# A minibinder against Ycf3, swap by swap

Ycf3 from Nostoc punctiforme is a protein that helps assemble photosystem I.

Target sequence: MPRTQKNDNFVDKSFTVMADIILKILPTNKKAKEAFVYYRDGMSAQAEGEYAEALEYYEEALTLEEDTNDRGYILYNMGLIYASNGDHNKALELYHQAIELNPRLPQALNNIAVIYHYQGEKEKEAGDNEAGEALFDQAADYWIRAIRMAPNNYIEAQNWLKTTGRSQIDVFF

The site was largely helical. It combined a hydrophobic stretch, running from target Phe10 through Met18 and Ile22 to Leu26, with the target's aromatic Phe36, Tyr39 and Tyr73 and its acidic Asp67 and Asp70. A 78-residue minibinder met this surface mainly through its first and fourth helices.

Starting binder: PPERREPILIFRRALRMADIIARIAETERDPDDVRRAFLETPEGREYFSPETPPIVRRIFQLILEAFIPLLLEDAENQ

Modelled complex:
Amino acid sequence: MPRTQKNDNFVDKSFTVMADIILKILPTNKKAKEAFVYYRDGMSAQAEGEYAEALEYYEEALTLEEDTNDRGYILYNMGLIYASNGDHNKALELYHQAIELNPRLPQALNNIAVIYHYQGEKEKEAGDNEAGEALFDQAADYWIRAIRMAPNNYIEAQNWLKTTGRSQIDVFF
Amino acid sequence: PPERREPILIFRRALRMADIIARIAETERDPDDVRRAFLETPEGREYFSPETPPIVRRIFQLILEAFIPLLLEDAENQ
Repeated sequence: MPRTQKNDNFVDKSFTVMADIILKILPTNKKAKEAFVYYRDGMSAQAEGEYAEALEYYEEALTLEEDTNDRGYILYNMGLIYASNGDHNKALELYHQAIELNPRLPQALNNIAVIYHYQGEKEKEAGDNEAGEALFDQAADYWIRAIRMAPNNYIEAQNWLKTTGRSQIDVFF
Repeated sequence: PPERREPILIFRRALRMADIIARIAETERDPDDVRRAFLETPEGREYFSPETPPIVRRIFQLILEAFIPLLLEDAENQ
């Protein structure tokens, strides 16, 4: 079944225009340019749902990329792929690596919190309320950290923190 | 000196710019109004602030001017 040409053309054209301008103007060495090209190709594959191909491109980008902040962005995107495939443990591993290398990644903090919240719900459904509450406490810690970086974002998380009585855990310390 | 010249960071910011412009283009059809509205967002103020290195500001300027007509055309096709 053929995919729609219109959506693929717009995404591909947008990525091409941005990458061409960046590569033409920004003075970067050859290795950094190669890493960036692999990252862009990984994002293009990910946008088309070609996850195995995207991971291969991101792994090539990681072999070349030396900037810790940019390495964090690559790891974060790999985490998104594993999360969309339901492999939450691998996604958590990659998100944690990402925030270690790039501490200004509220999207990764939010996604860690989402996974812990989901696991907490599963534990409560299985009858283990203590494990569920502990996982909710972990989710809250990561959401509070994400909200501190982006206080106008994550409104559903802010509401959840308020209704569960967790919004004030760090405020009083 | 601290330089914010990481290509992946710049690319991610350009994607954020495209998202914002696409939302503005849902209600604004004049390219000058779209440009003005973006520049008044927190992202527009940050990307074009004096603290952004001049070469990075030029990259954002070129991307902004390339994307306004593309995103206005796409909005009309919606």

All structures and outcomes were computed, not measured. Each variant was built from and compared with the working design, the best binder up to that point. Swaps always refer to binder residues.

## Arg5 to Met, Ile10 to Gln and Ala14 to Ile

For this binder, these swaps were predicted to hinder binding severely, and they were dropped. In the first helix, Ile10 had rested against target Ile22 and Leu26, and Ala14 against target Met18, while loop residue Arg5 only grazed the site. The variant could not be placed reliably. Burying a polar amide or crowding position 14 might explain the loss.

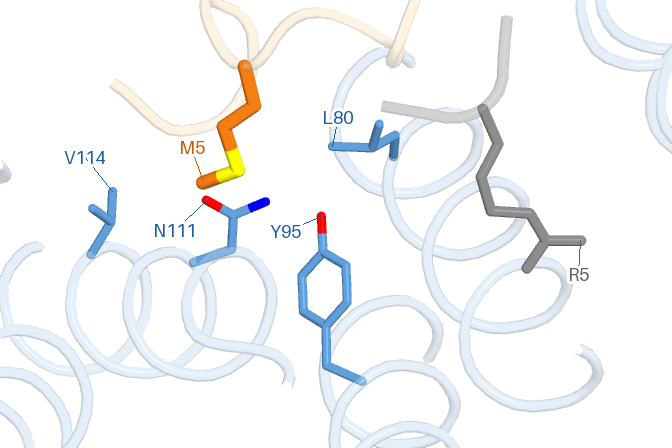
Arg5 to Met, with the old binder overlaid on the new pose, showing the old side chain in gray, the new in orange, and target Leu80, Tyr95, Asn111 and Val114 in blue. Dashes in these pictures mark polar contacts in a single prediction; the text counts only contacts that most of the models share.

## Leu15 to Val and Ile59 to Asp

This variant was modelled to associate far less readily than the working design and had no dependable pose. Leu15 had touched target Phe15, Met18 and Met43, and Ile59, in the fourth helix, lay among target Ile22, Ile25 and Leu26. A carboxylate is costly to bury in such oily surroundings, making Asp59 the likelier cause, though it was not tested alone.

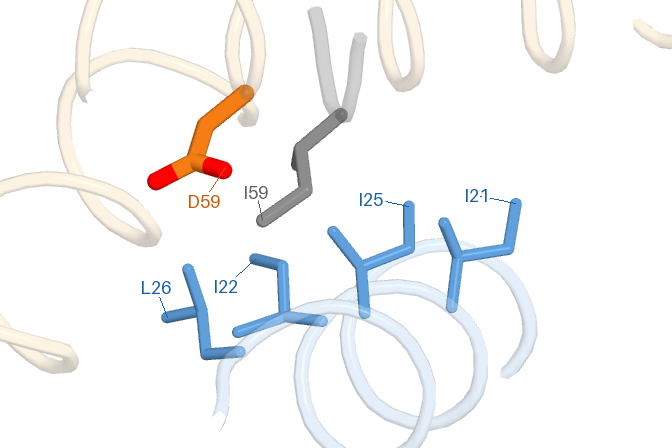
Ile59 to Asp, with target Ile21, Ile22, Ile25 and Leu26.

## Phe11 to Trp, Ala14 to Val and Ile59 to Leu

Were the binder to take on these swaps, the expected result would be a large loss of binding. Phe11 had occupied the heart of the site, among target Phe15, Met18, Ile22, Phe36, Tyr39, Arg40 and Met43. All the replacements were hydrophobic, which suggested a problem of shape, but the complex was too uncertain to locate it.

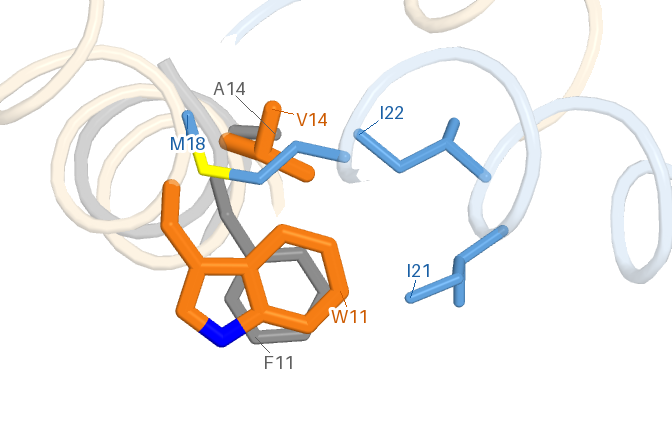
Phe11 to Trp and Ala14 to Val, with the old binder overlaid on the new pose near target Met18, Ile21 and Ile22.

## Ile8 to Trp, Ile55 to Phe and Phe67 to Tyr

On the computed evidence, this set was a heavy loss for binding. Ile8 had nestled among target Tyr39, Asp70, Tyr73 and Ile74. On the fourth helix, Ile55 had met target Ile25 and Pro27, and Phe67 target Ser14, Val17 and Met18. Added bulk may have disturbed the fit, although no trustworthy pose emerged.

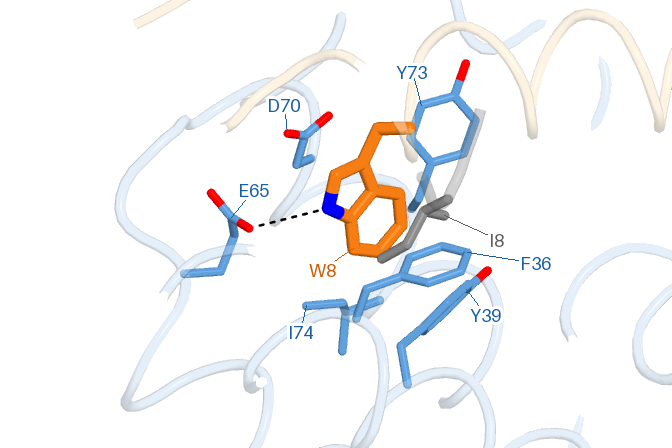
Ile8 to Trp, with target Phe36, Tyr39, Asp70, Tyr73 and Ile74.

## Glu6 to Thr

Glu6 to Thr seemed, in the prediction, to help binding. This loop glutamate had held a negative charge close to target Asp67. Threonine kept contact with target Asp67 and Asp70 and hydrogen-bonded to the latter, while binder Arg12 gained a hydrogen bond to target Tyr39. These bonds and the relief of repulsion apparently outweighed the loss of backbone hydrogen bonds from binder Ile8 and Leu9 to target Asp70. The variant became the working design.

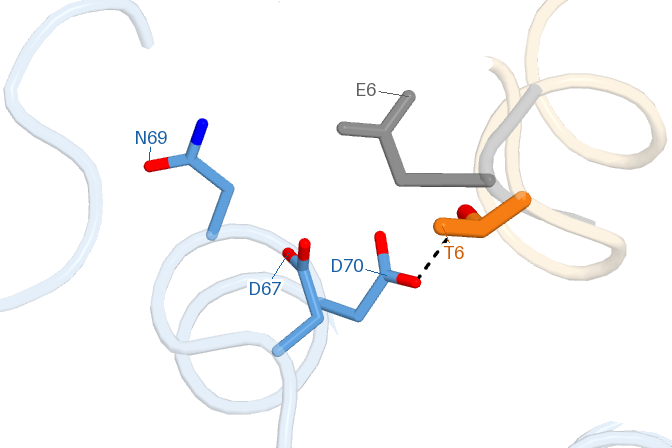
Glu6 to Thr, with target Asp67, Asn69 and Asp70.

## Leu62 to Tyr

For this binder, Leu62 to Tyr was predicted to be roughly binding-neutral. The leucine, on the fourth helix, touched target Ile21, and the ring reached target Ile25 as well. Binder Arg4 gained salt bridges to target Asp67 and Asp70, while Ile55 lost target Pro27. The added contacts brought no clear benefit, and leucine stayed.

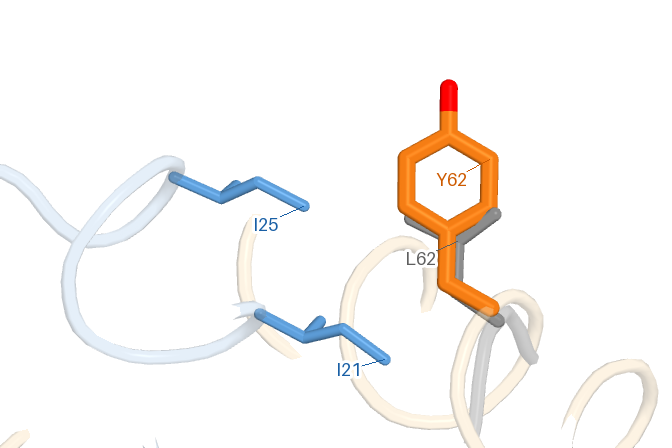
Leu62 to Tyr, with target Ile21 and Ile25.

## Leu9 to Ser, Leu15 to Ser and Leu71 to Val

This variant was modelled to associate more readily than the working design, and replaced it. Leu9 had leaned on target Tyr73, and Leu15 on target Phe15, Met18 and Met43, all of which the serines scarcely reached. Val71 kept the contact with target Phe10. Elsewhere, binder Ile55, Leu62 and Asp74 gained target Leu26, Ile25 and Phe10, respectively. Smaller side chains perhaps let the fourth helix settle, but no single swap could be credited.

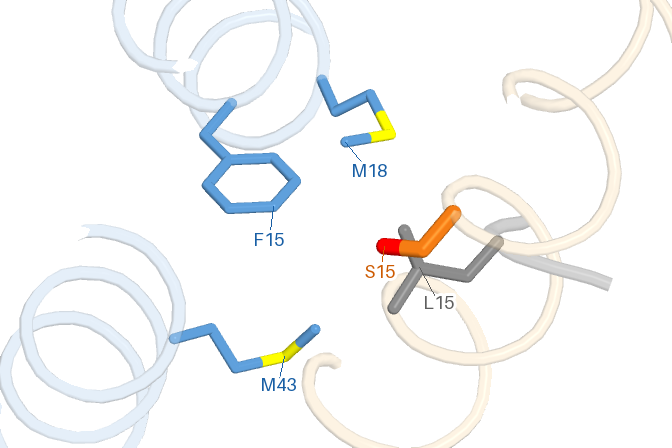
Leu15 to Ser, with target Phe15, Met18 and Met43.

## Thr6 to Tyr, Leu70 to Asp and Val71 to Leu

Had the binder adopted these swaps, the predicted result would have been a large loss of binding. Tyr6 lay against target Asp67, giving up threonine's hydrogen bond to target Asp70. Position 70 exchanged packing against target Lys13 for a salt bridge, and position 71 still touched target Phe10. The ion pair apparently could not repay what was lost.

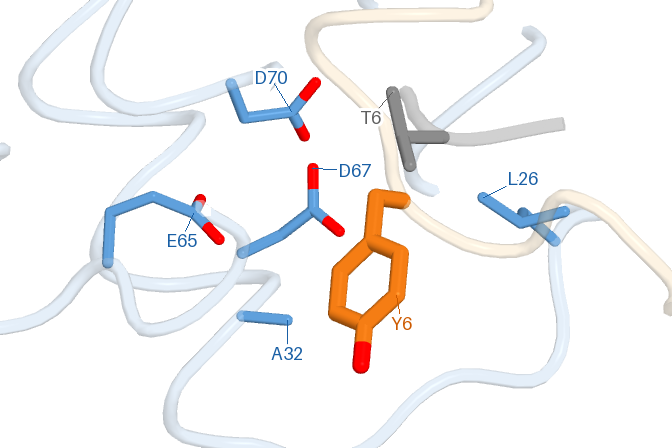
Thr6 to Tyr, with target Glu65, Asp67 and Asp70.

## Pro1 to Trp and Leu62 to Met

As computed, this pair made little difference to binding and was not kept. Neither residue at position 1 held a lasting contact, and Met62 covered target Ile21 and Ile25 as leucine had. Position 62 appeared tolerant of different large, mostly nonpolar side chains.

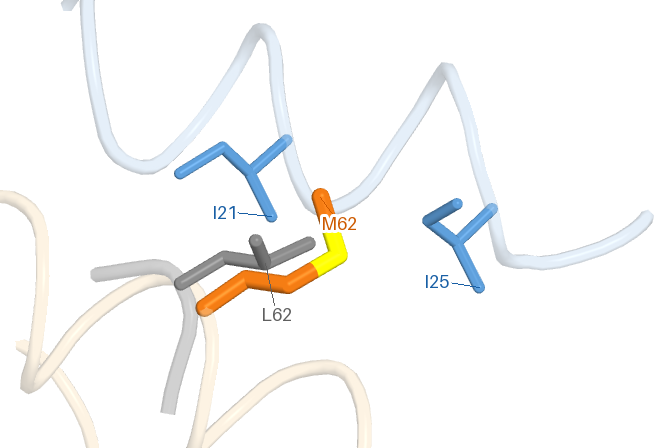
Leu62 to Met, with target Ile21 and Ile25.

## Arg4 to Pro, Arg12 to Glu and Ser15 to Gln

In the model, these swaps seemed to hurt binding. Glu12 retained arginine's contacts with target Tyr39 and Tyr73 and hydrogen-bonded to the former, Gln15 reached target Phe15, and position 4 lost its faint contact. However, binder Ile55, Leu62 and Leu70 each lost packing. A more negative binder may also have suited the acidic end of the site poorly.

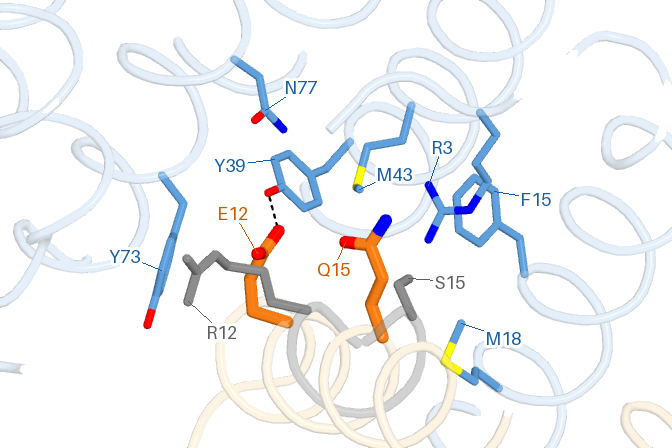
Arg12 to Glu and Ser15 to Gln, with target Phe15, Met18, Tyr39, Met43 and Tyr73.

## Arg12 to Ala and Ser15 to Gln

For this binder, the pair was predicted to hinder binding. Ala12 kept target Tyr73 but lost target Tyr39, as did binder Phe11, while Gln15 only skimmed the surface, like serine. Arginine's reach probably mattered, although both variants lacking it also carried Gln15, so the effects could not be separated.

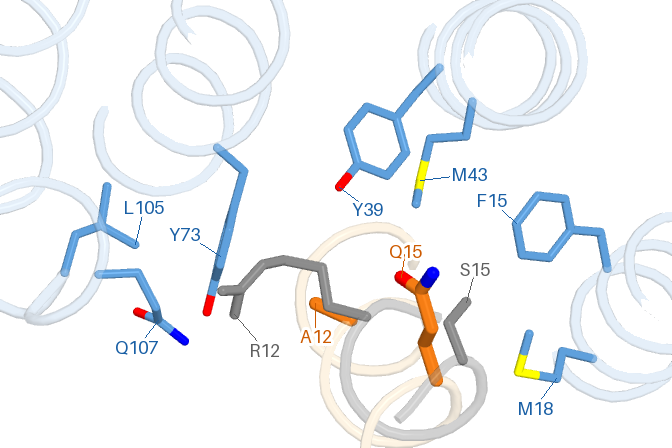
Arg12 to Ala and Ser15 to Gln, with target Phe15, Met18, Tyr39, Met43 and Tyr73.

## Arg5 to Ser

The Arg5 to Ser variant was expected to associate about as readily as the working design. Either side chain merely brushed target Leu26, so this loop position presumably contributed little. Arginine was retained.

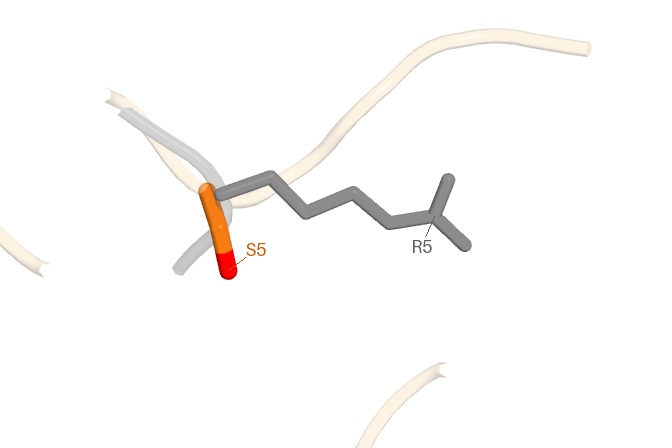
Arg5 to Ser, with no target residue near enough to draw.

## Thr6 to Tyr and Ile8 to Arg

Were the binder to carry both swaps, the predicted result would be much weaker binding. Thr6 had hydrogen-bonded to target Asp70, and Ile8 had filled a pocket lined by target Phe36, Tyr39, Asp70, Tyr73 and Ile74. No reliable arrangement was found. Burying a charge was a plausible penalty, but Tyr6 had also featured in an earlier large loss.

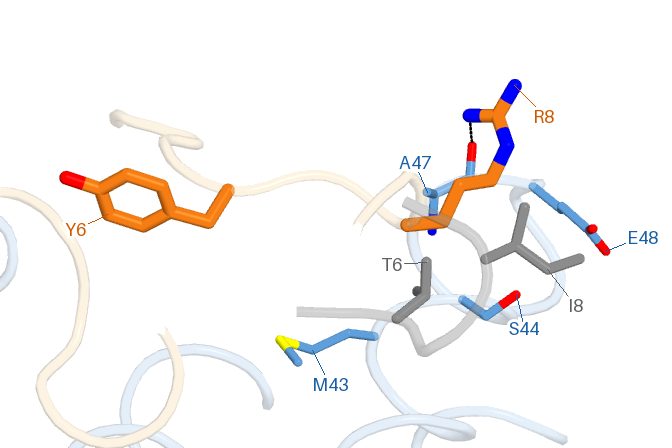
Ile8 to Arg and Thr6 to Tyr, with the old binder overlaid on the new pose near target Met43, Ser44, Ala47 and Glu48.

## Arg4 to Gln, Phe11 to Trp and Ala14 to Phe

Judged by the prediction, this set was a major loss for binding. Trp11 gained target Ala19 but gave up target Tyr39 and Arg40. Phe14 touched target Met1 as well as Met18, and Gln4 lost arginine's marginal contact. Enlarging positions 11 and 14 together had again fared badly, suggesting little spare room at the centre.

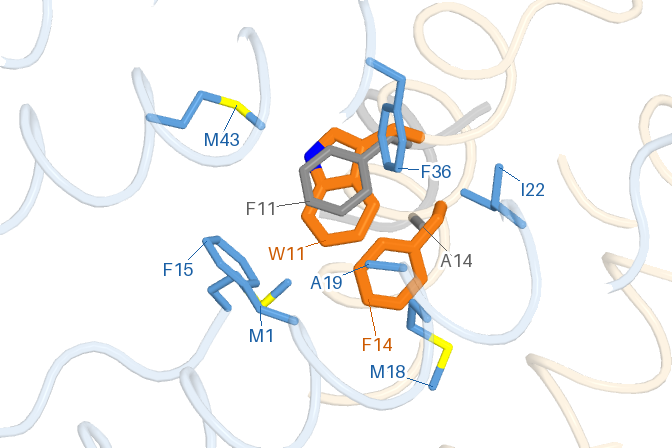
Phe11 to Trp and Ala14 to Phe, with target Met1, Phe15, Met18, Ala19, Ile22, Phe36 and Met43.

## Ala22 to Glu and Phe67 to Leu

These swaps seemed to help predicted binding slightly, and both were kept. Ala22, on the first helix, had made no stable contact, whereas glutamate formed a salt bridge with target Lys6 and lay against target Phe10. Leu67 preserved the ring's contacts with target Ser14 and Met18. The ion pair may have supplied the gain, but neither swap was tested alone.

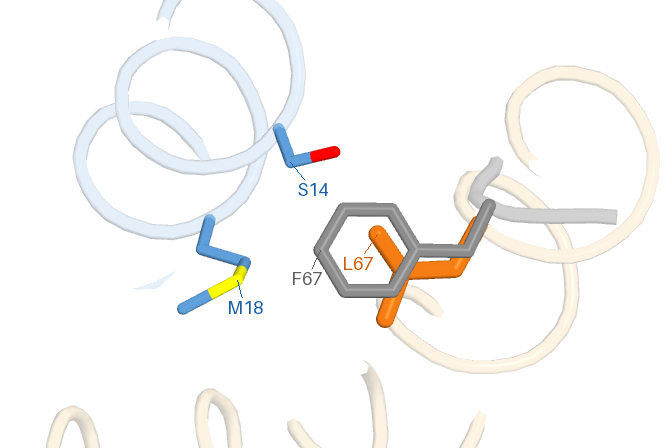
Phe67 to Leu, with target Ser14 and Met18.

## What Ycf3 wants from a binder

The best design carried Glu6 to Thr, Leu9 to Ser, Leu15 to Ser, Ala22 to Glu, Phe67 to Leu and Leu71 to Val. It was predicted to bind far better than the start, with a confidently modelled interface.

Final binder: PPERRTPISIFRRASRMADIIERIAETERDPDDVRRAFLETPEGREYFSPETPPIVRRIFQLILEALIPLVLEDAENQ

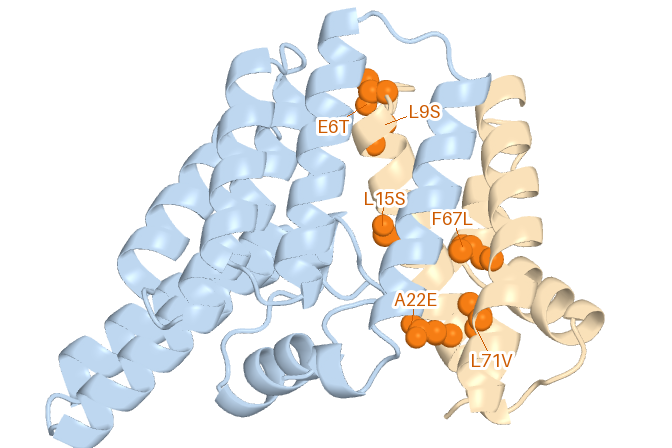
The final complex, with the target in pale blue, the binder in pale orange and side chains that differ from the start as orange spheres.

The predictions favored a closely fitted hydrophobic core on the binder: Ile8 and Phe11 against the target's aromatic residues, a small Ala14 over target Met18, and aliphatic Ile10, Ile55, Ile59 and Ile63 along the target's hydrophobic stretch. Binder position 62 accepted leucine, methionine or tyrosine, and position 67 phenylalanine or leucine.

At the rim, they favored a small, neutral hydrogen-bonding residue at binder position 6, facing target Asp70. Less certainly, because the evidence came from grouped swaps, they favored Arg12, serines at 9 and 15, and Glu22 opposite target Lys6. They argued against a negative charge beside target Asp67, tyrosine at binder position 6, and polar, charged or enlarged side chains in the core.